# Substitutions in a minibinder against ribosomal protein bL25

The target is large ribosomal subunit protein bL25 from Thermosynechococcus vestitus.

Target sequence: MSRSLAIEGQLRPADAKPNALRRNGKIPAVLYGPTIESSISLVVDTRAAELLVRDARPQKTPIQLSIPDLPWQGTVVLQEVQAHPAKDTLYHLSFLAKAEN

Starting binder, the first baseline: HKSLEELEAEAALIGLLKEIPRALEEIMGLSREEGEKMMDELGARVKAVVSKVPPSNPLAIHVKTKHQAYKAVLKDHFDDLEDFMKELRLNQ

Predicted complex (target, then binder):
């Protein structure tokens, strides 16, 4: 039972449209929470995101998110997953940062 | 030590944490104009309650950044719909 998951995100380019990102193998994401002064717009690799969604229990499984661009790293959960119900494709991932002890 | 007003504001913030995802779900079924208006109205309520606690209050930061994040999700949702409609027109 390995539920310690990790994913890398990159800062989202300001002019990137979501469908353009998806065509290039990226999914838009956001990071927010009590330890994040302002929400952070990200992109994550589509394949990594799909594996993460399959393996993580929503709102429970801790995930190690790293953002080399800042840098930032910390423990998050998948708070929301937006998917197209008919196509079963991911639109967005919402990550909630957890306070570290 | 927290005042009664600050404790009441924190209770309202907890309510807003629950309300924001429900509002987004409803808003995604609306037009851009209607949906953005409702999200902005929710933002005004968030700002009003957040102003009653210190800016460093973790619950206030959580609510504020959640609202910011969900507003960004809504923008992407409407941009996706516009791109989809353009593709339908090009295929006619």
């Amino acid at each position: 039972m390995s539920r310690s998951l990790a994913i890398e995100g990159q800062l989202r380019p300001a002019d990137a449209k979501p469908n353009a990102l998806r065509r290039n193998g990226k999914i838009p994401a956001v990071l927010y929470g009590p330890t994040i002064e302002s929400s952070i717009s990200l992109v994550v690799d589509t394949r990594a995101a799909e594996l993460l969604v399959r393996d993580a229990r929503p709102q429970k499984t801790p995930i190690q998110l790293s953002i080399p661009d800042l840098p930032w790293q910390g423990t998050v959960v998948l708070q929301e997953v937006q998917a197209h119900p008919a196509k079963d494709t991911l639109y967005h991932l919402s990550f909630l940062a957890k306070a570290e002890n | 030590h927290k005042s009664l007003e600050e404790l009441e504001a924190e209770a309202a913030l907890i309510g807003l944490l629950k309300e924001i995802p429900r509002a987004l779900e409803e808003i995604m079924g609306l037009s851009r104009e209607e949906g953005e208006k409702m999200m902005d109205e929710l933002g005004a309520r968030v700002k009003a309650v957040v102003s009653k606690v210190p800016p460093s209050n973790p619950l206030a930061i959580h609510v504020k950044t959640k609202h910011q994040a969900y507003k960004a999700v809504l923008k992407d949702h409407f941009d996706d719909l516009e791109d989809f409609m353009k593709e339908l027109r090009l295929n006619q």

All structures and changes in binding described here are computed predictions, with no measurement to confirm them.

## I61T+K64N+K66Y+D76N

What does I61T+K64N+K66Y+D76N do in the binder's third helix? It gives a large predicted loss, so the baseline stays. Originally, binder I61 rests on target P34, K64 grazes target E37, and K66 lies against target Y32. Binder D76 forms a salt bridge with target R12 and a hydrogen bond with target H92. The variant has no reliable bound model. Neutral asparagine cannot keep the salt bridge, but any of the substitutions could contribute.

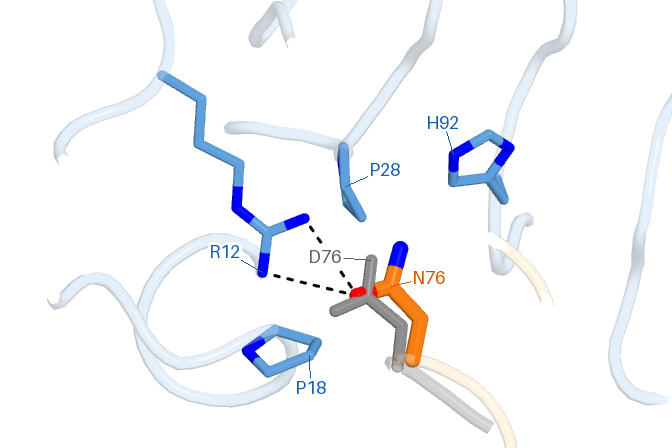
D76N, with the old side chain gray, the new one orange, and target R12, P18, P28 and H92 blue. Dashes in these pictures mark polar contacts in a single prediction; the discussion ignores those that don't recur across predictions.

## P58Y+Q68Y

How do the two tyrosines of P58Y+Q68Y fare? Computed binding goes down sharply. In the baseline, binder P58 only brushes target P34, while binder Q68 hydrogen-bonds to target S38 and the backbone of S39. The variant cannot be placed with confidence. A rigid ring may be unable to mimic glutamine's amide at this loop, though the two substitutions are not separated.

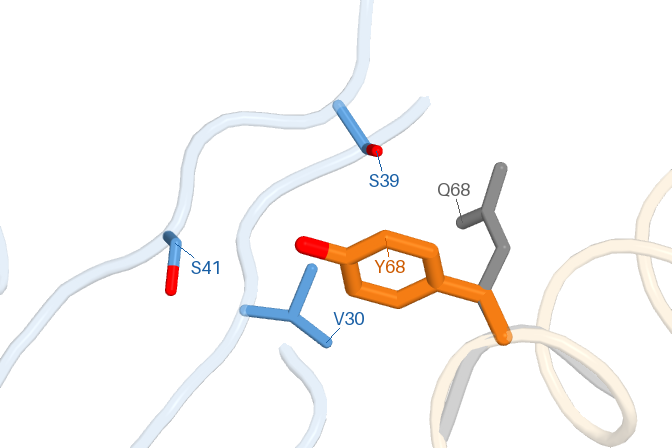
Q68Y with target V30, S39 and S41, the old binder overlaid on the new pose.

## P58I+I61V+H62N+D83S

What follows from P58I+I61V+H62N+D83S, all in helix 3? This variant is predicted to bind far worse. Binder H62 originally sits against target Y32, G33, P34 and L96, with binder I61 also on P34, whereas binder P58 and D83 make only glancing contact. No dependable complex emerges. Shrinking positions 61 and 62 plausibly uncovers the target loop, but no single cause is isolated.

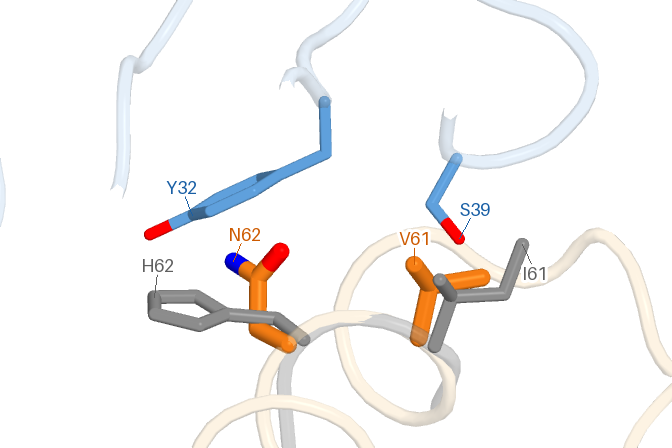
H62N and I61V with target Y32 and S39, the old binder overlaid on the new pose.

## D80I

What happens when D80I trades an acid for a hydrocarbon? The predicted loss is large. Binder D80 lies against target P18 and pairs with target R22, and with isoleucine the binder's placement becomes uncertain. Isoleucine could still touch a proline but offers arginine no countercharge, which suggests that the salt bridge matters.

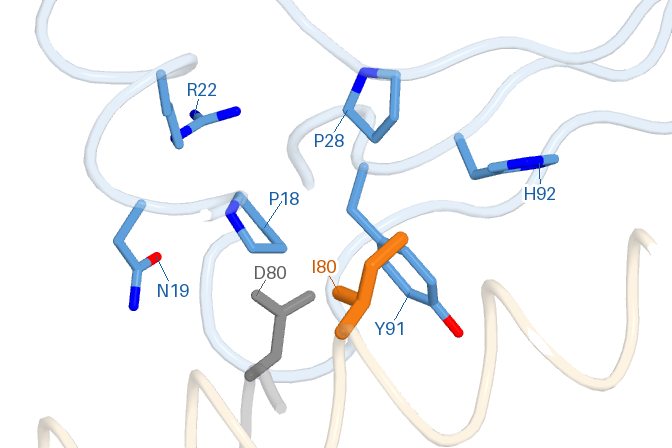
D80I among target P18, N19, R22, P28, Y91 and H92.

## K66Y

What does K66Y do alone? It is predicted to improve binding and becomes the baseline. Like lysine, binder Y66 packs against target Y32, and it adds a hydrogen bond to target E80. Binder K64 and Q68 gain hydrogen bonds to the target's E37 backbone and S39, respectively, while binder Y70 leaves Y32. An uncharged side chain may suit this aromatic neighbor better. The earlier loss with K66Y probably arises from the substitutions accompanying it.

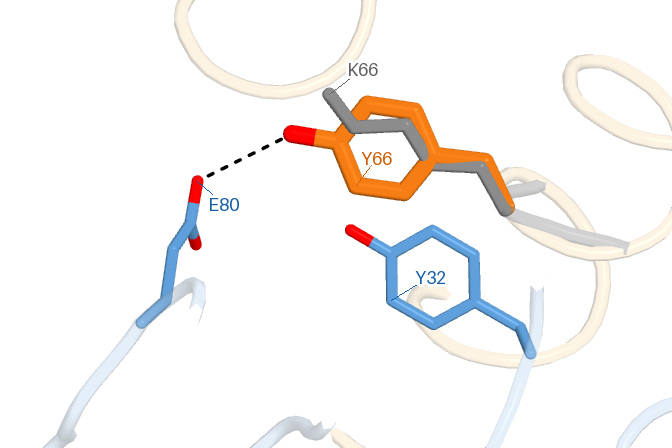
K66Y beside target Y32 and E80.

## H62E+V73Q

Which way does H62E+V73Q move binding? It is computed to be unfavorable. Binder E62 keeps target G33 and P34 but gives up histidine's contacts with Y32 and L96. Binder Q73 still meets target H92 and now hydrogen-bonds to target Q82, where valine simply packs. Binder K64 loses its hydrogen bond. The reduced packing at 62 may outweigh the new bond, although Q73 could carry its own cost.

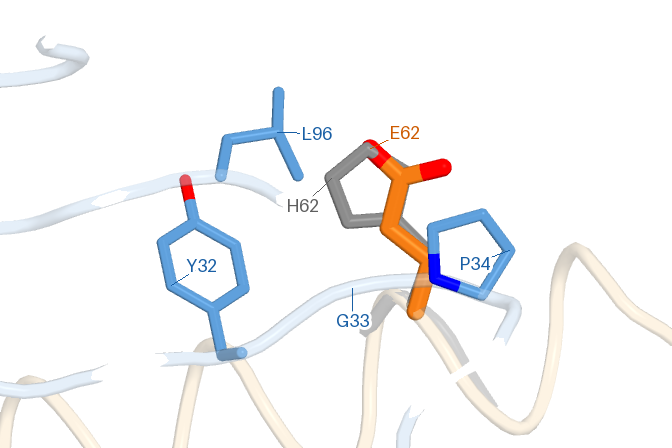
H62E with target Y32, G33, P34 and L96.

## H62M

How does the flexible, nonpolar side chain of H62M compare? Computed binding falls steeply. Binder M62 retains target Y32 and L96 but lets go of G33 and P34, and binder K64 and Q68 lose hydrogen bonds along that loop. New salt bridges from binder D83 and E87 to target K17 and R23 do not compensate. A flat ring seems better able to cover strand and loop together.

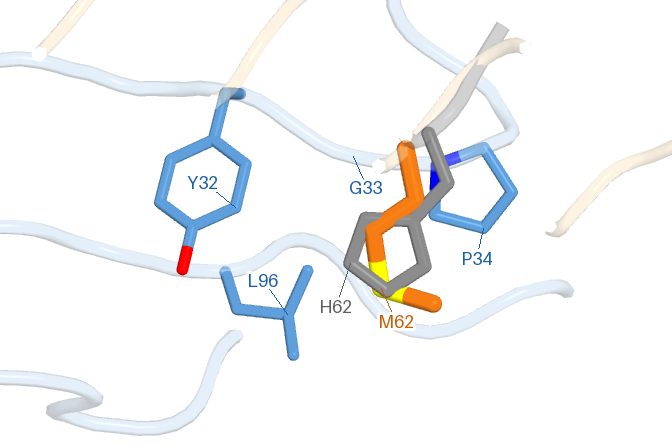
H62M with target Y32, G33, P34 and L96.

## M28K+H62Y+T65S+V73I

What is the net effect of M28K+H62Y+T65S+V73I? It is a slight predicted gain, and all four enter the baseline. Binder Y62 covers the same target residues as histidine. Binder S65 keeps target Y32 and the hydrogen bond to the G33 backbone, shifting its other contact from S38 to S39. Binder I73 holds target H92 but leaves Q82, which binder position 28, in helix 1, grazes before and after. These small shifts do not show which substitution helps.

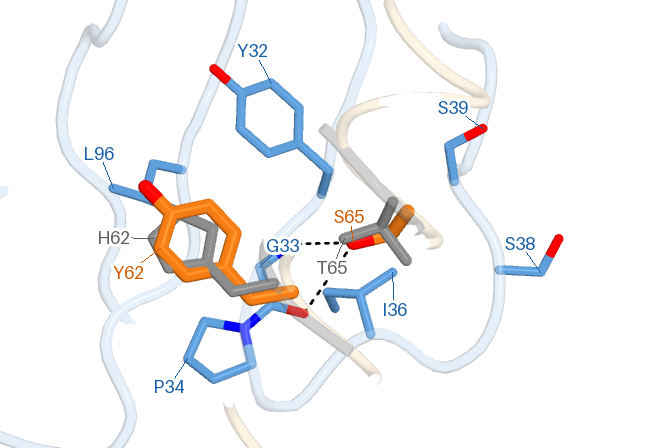
T65S and H62Y with target Y32, G33, P34, I36, S38, S39 and L96.

## A69W

What comes of A69W, in the middle of helix 3? It is predicted to impair binding severely. The methyl group of binder A69 nestles against target V30 and Y32, and the tryptophan variant yields no trustworthy pose. The helix probably lies too close to the target strand to admit an indole ring.

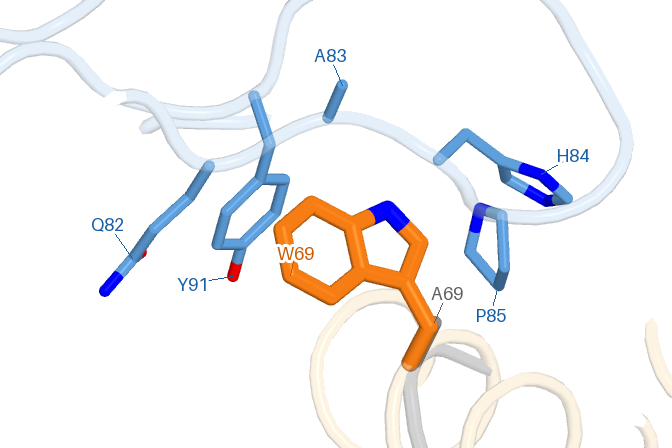
A69W with target Q82, A83, H84, P85 and Y91, the old binder overlaid on the new pose.

## F84E

How does binding respond to F84E? Predicted binding is essentially unchanged, and the baseline keeps F84. That phenylalanine has no lasting target contact, and glutamate only skims target H84 and Y91. Binder D79 trades packing for a salt bridge with target K17, while binder E25 and K75 approach like charges at target E80 and K17. These effects may cancel.

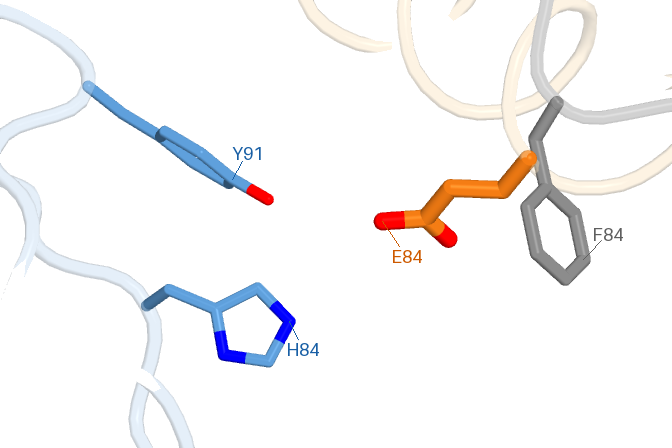
F84E near target H84 and Y91.

## Y62S+Y66W+D76W+D80Q

Where does Y62S+Y66W+D76W+D80Q lead? The result is a large predicted loss, with no credible bound arrangement. The variant removes the ring covering target Y32, G33, P34 and L96, enlarges another neighbor of Y32, and neutralizes the partners of target R12 and R22. The outcome fits earlier losses involving those aspartates, but the blame cannot be divided.

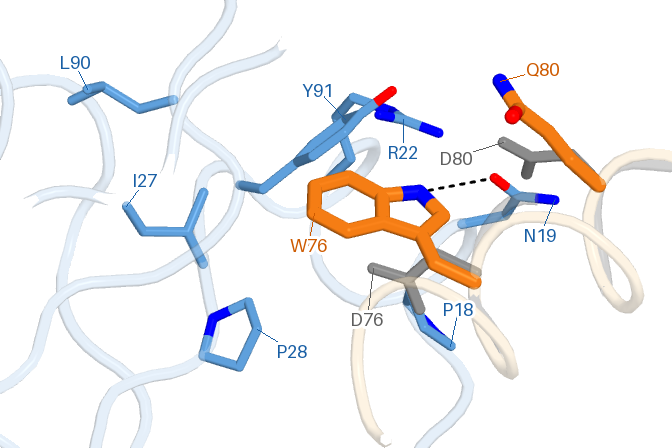
D76W and D80Q with target P18, N19, R22, P28 and Y91, the old binder overlaid on the new pose.

## P58Y+Y62W

What do the larger rings of P58Y+Y62W bring? The variant is predicted to bind worse. Binder Y58 makes fuller contact with target P34 than proline does, and binder W62 retains all of tyrosine's partners. Binder S65 and Y66 even gain hydrogen bonds to the target's I36 backbone and E80. The contacts do not explain this loss.

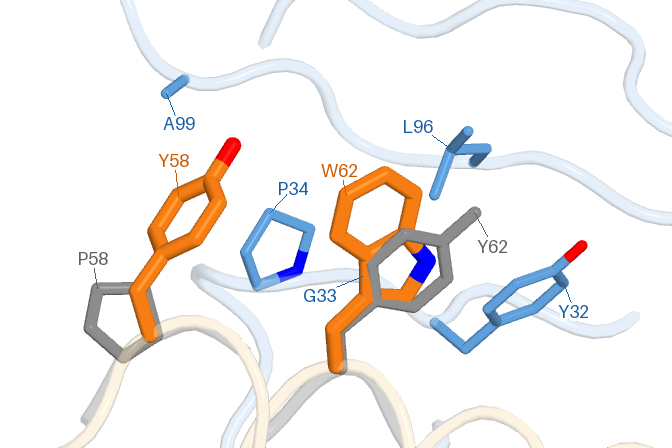
Y62W and P58Y with target Y32, G33, P34, L96 and A99.

## Y62H+S65T+Q68E+K86E

How does Y62H+S65T+Q68E+K86E fare, restoring two starting residues and adding two acids? It is computed to be strongly unfavorable. Yet binder H62 keeps tyrosine's partners, T65 adds contact with target S38, and E68 still hydrogen-bonds to target S38 and S39. Binder position 86 has no stable contact either way, and binder D79 slips off target K17. So similar an interface offers no clear explanation.

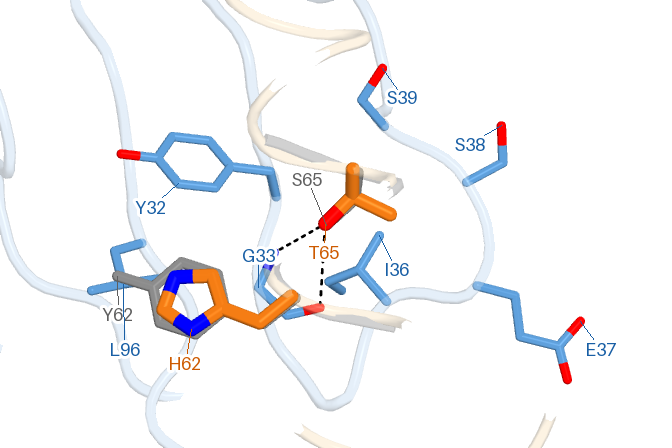
S65T and Y62H with target Y32, G33, I36, E37, S38, S39 and L96.

## S65T

What does S65T do by itself? Computed binding goes far down, and no convincing pose remains. Binder S65 fits against target Y32 and S39 while hydrogen-bonding to the G33 backbone. Threonine makes that bond in the designs with binder H62, so its extra methyl may be especially awkward alongside binder Y62. It may also contribute to the preceding loss.

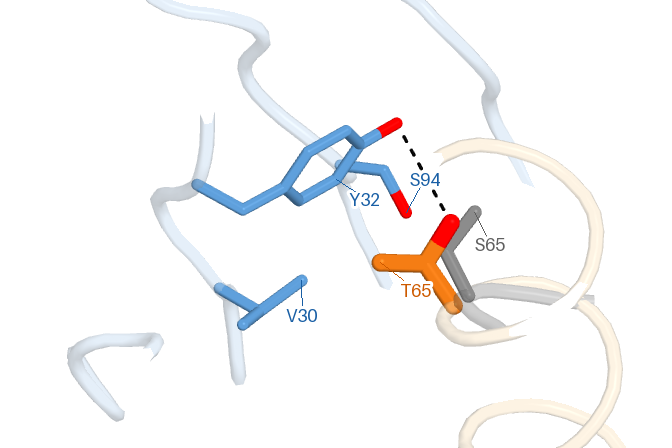
S65T with target V30, Y32 and S94, the old binder overlaid on the new pose.

## K28N+I73H

What results from K28N+I73H, spanning helices 1 and 3? The pair is predicted to impair binding. Binder N28 loses lysine's faint touch on target Q82, and binder H73 leans on Q82 instead of target H92. Binder D80 gains a hydrogen bond to target N19. Together with the V73Q variant, this hints that 73 prefers a nonpolar side chain, though neither substitution is tested alone.

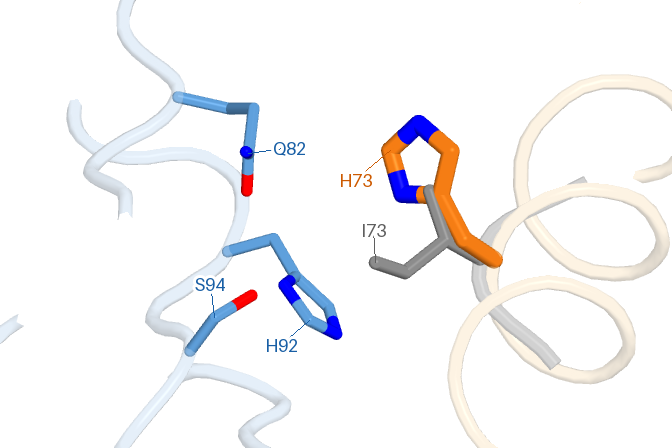
I73H with target Q82, H92 and S94.

## S65L

How does S65L affect binding? It brings a large predicted loss, leaving the binder without a well-defined position on the target. Leucine lacks the hydroxyl that bonds to the target's G33 backbone and needs more room beside target Y32 and S39. Since threonine keeps a hydroxyl and also loses, size probably matters here.

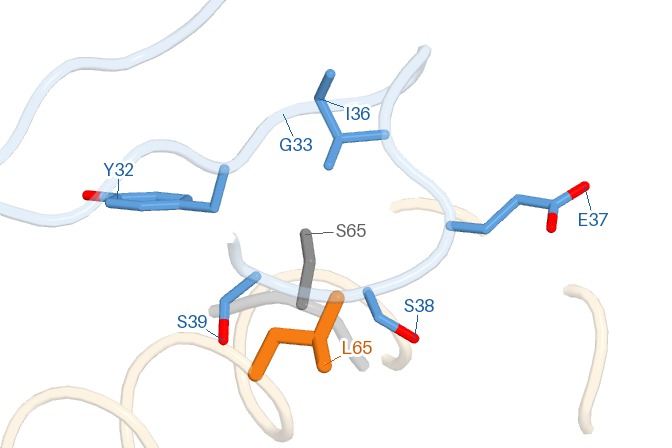
S65L with target Y32, G33, I36, E37, S38 and S39.

## Y66M+F84E

What does Y66M+F84E produce? Computed binding goes up, and both substitutions join the baseline. Binder M66 takes over tyrosine's contact with target Y32, and binder Y70 returns to that ring. Binder E84 merely brushes target Y91, and binder E25 nears the like charge of target E80. Because F84E alone is neutral, Y66M likely supplies the gain, perhaps because flexible methionine lets Y70 share Y32.

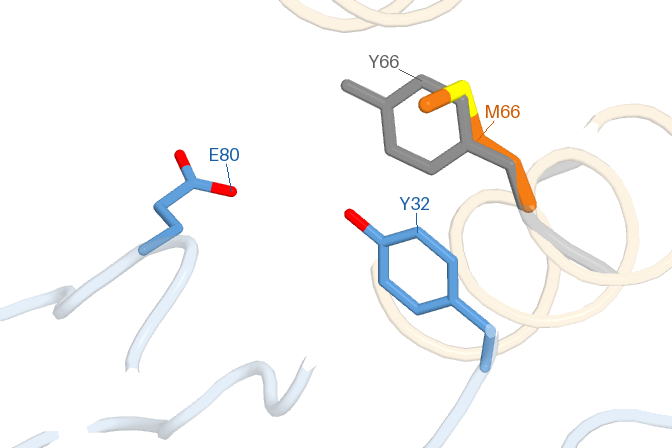
Y66M beside target Y32 and E80.

## K66M+M28K+H62Y+T65S+V73I+F84E and what the target wants

The best design carries these substitutions and is predicted to bind far better than the start, with a confidently modelled interface.

Final sequence: HKSLEELEAEAALIGLLKEIPRALEEIKGLSREEGEKMMDELGARVKAVVSKVPPSNPLAIYVKSMHQAYKAILKDHFDDLEDEMKELRLNQ

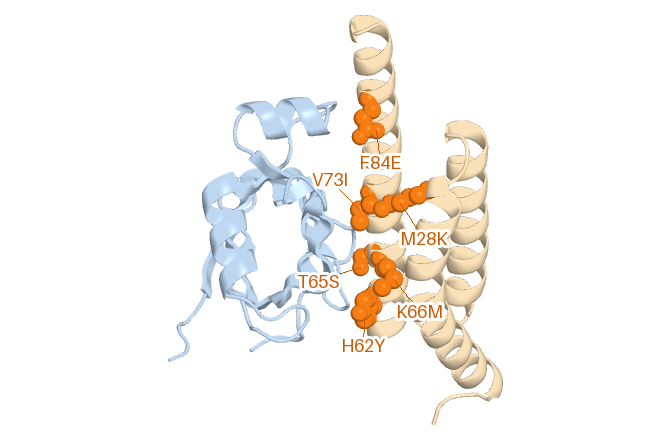
The final complex, with the target pale blue, the binder pale orange, and side chains that differ from the start as orange spheres.

The predictions favor a binder whose third helix surrounds target Y32. They point to a single aromatic ring at binder 62 reaching target P34 and L96, serine at 65 bonding to the target's G33 backbone, and an uncharged side chain at 66, with methionine the best tried. Alanine at 69 and tyrosine at 70 complete the cluster. With less direct evidence, they favor isoleucine at 61 and glutamine at 68 along the target loop, and a nonpolar residue at 73 against target H92. Farther along, binder aspartates 76 and 80 pair with target R12 and R22, while binder 84 tolerates either residue tried.

The predictions argue against bulk at binder 65 or 69, removing the ring at 62, and neutralizing the aspartates, most clearly the one at 80. Extra contacts alone do not guarantee a predicted gain.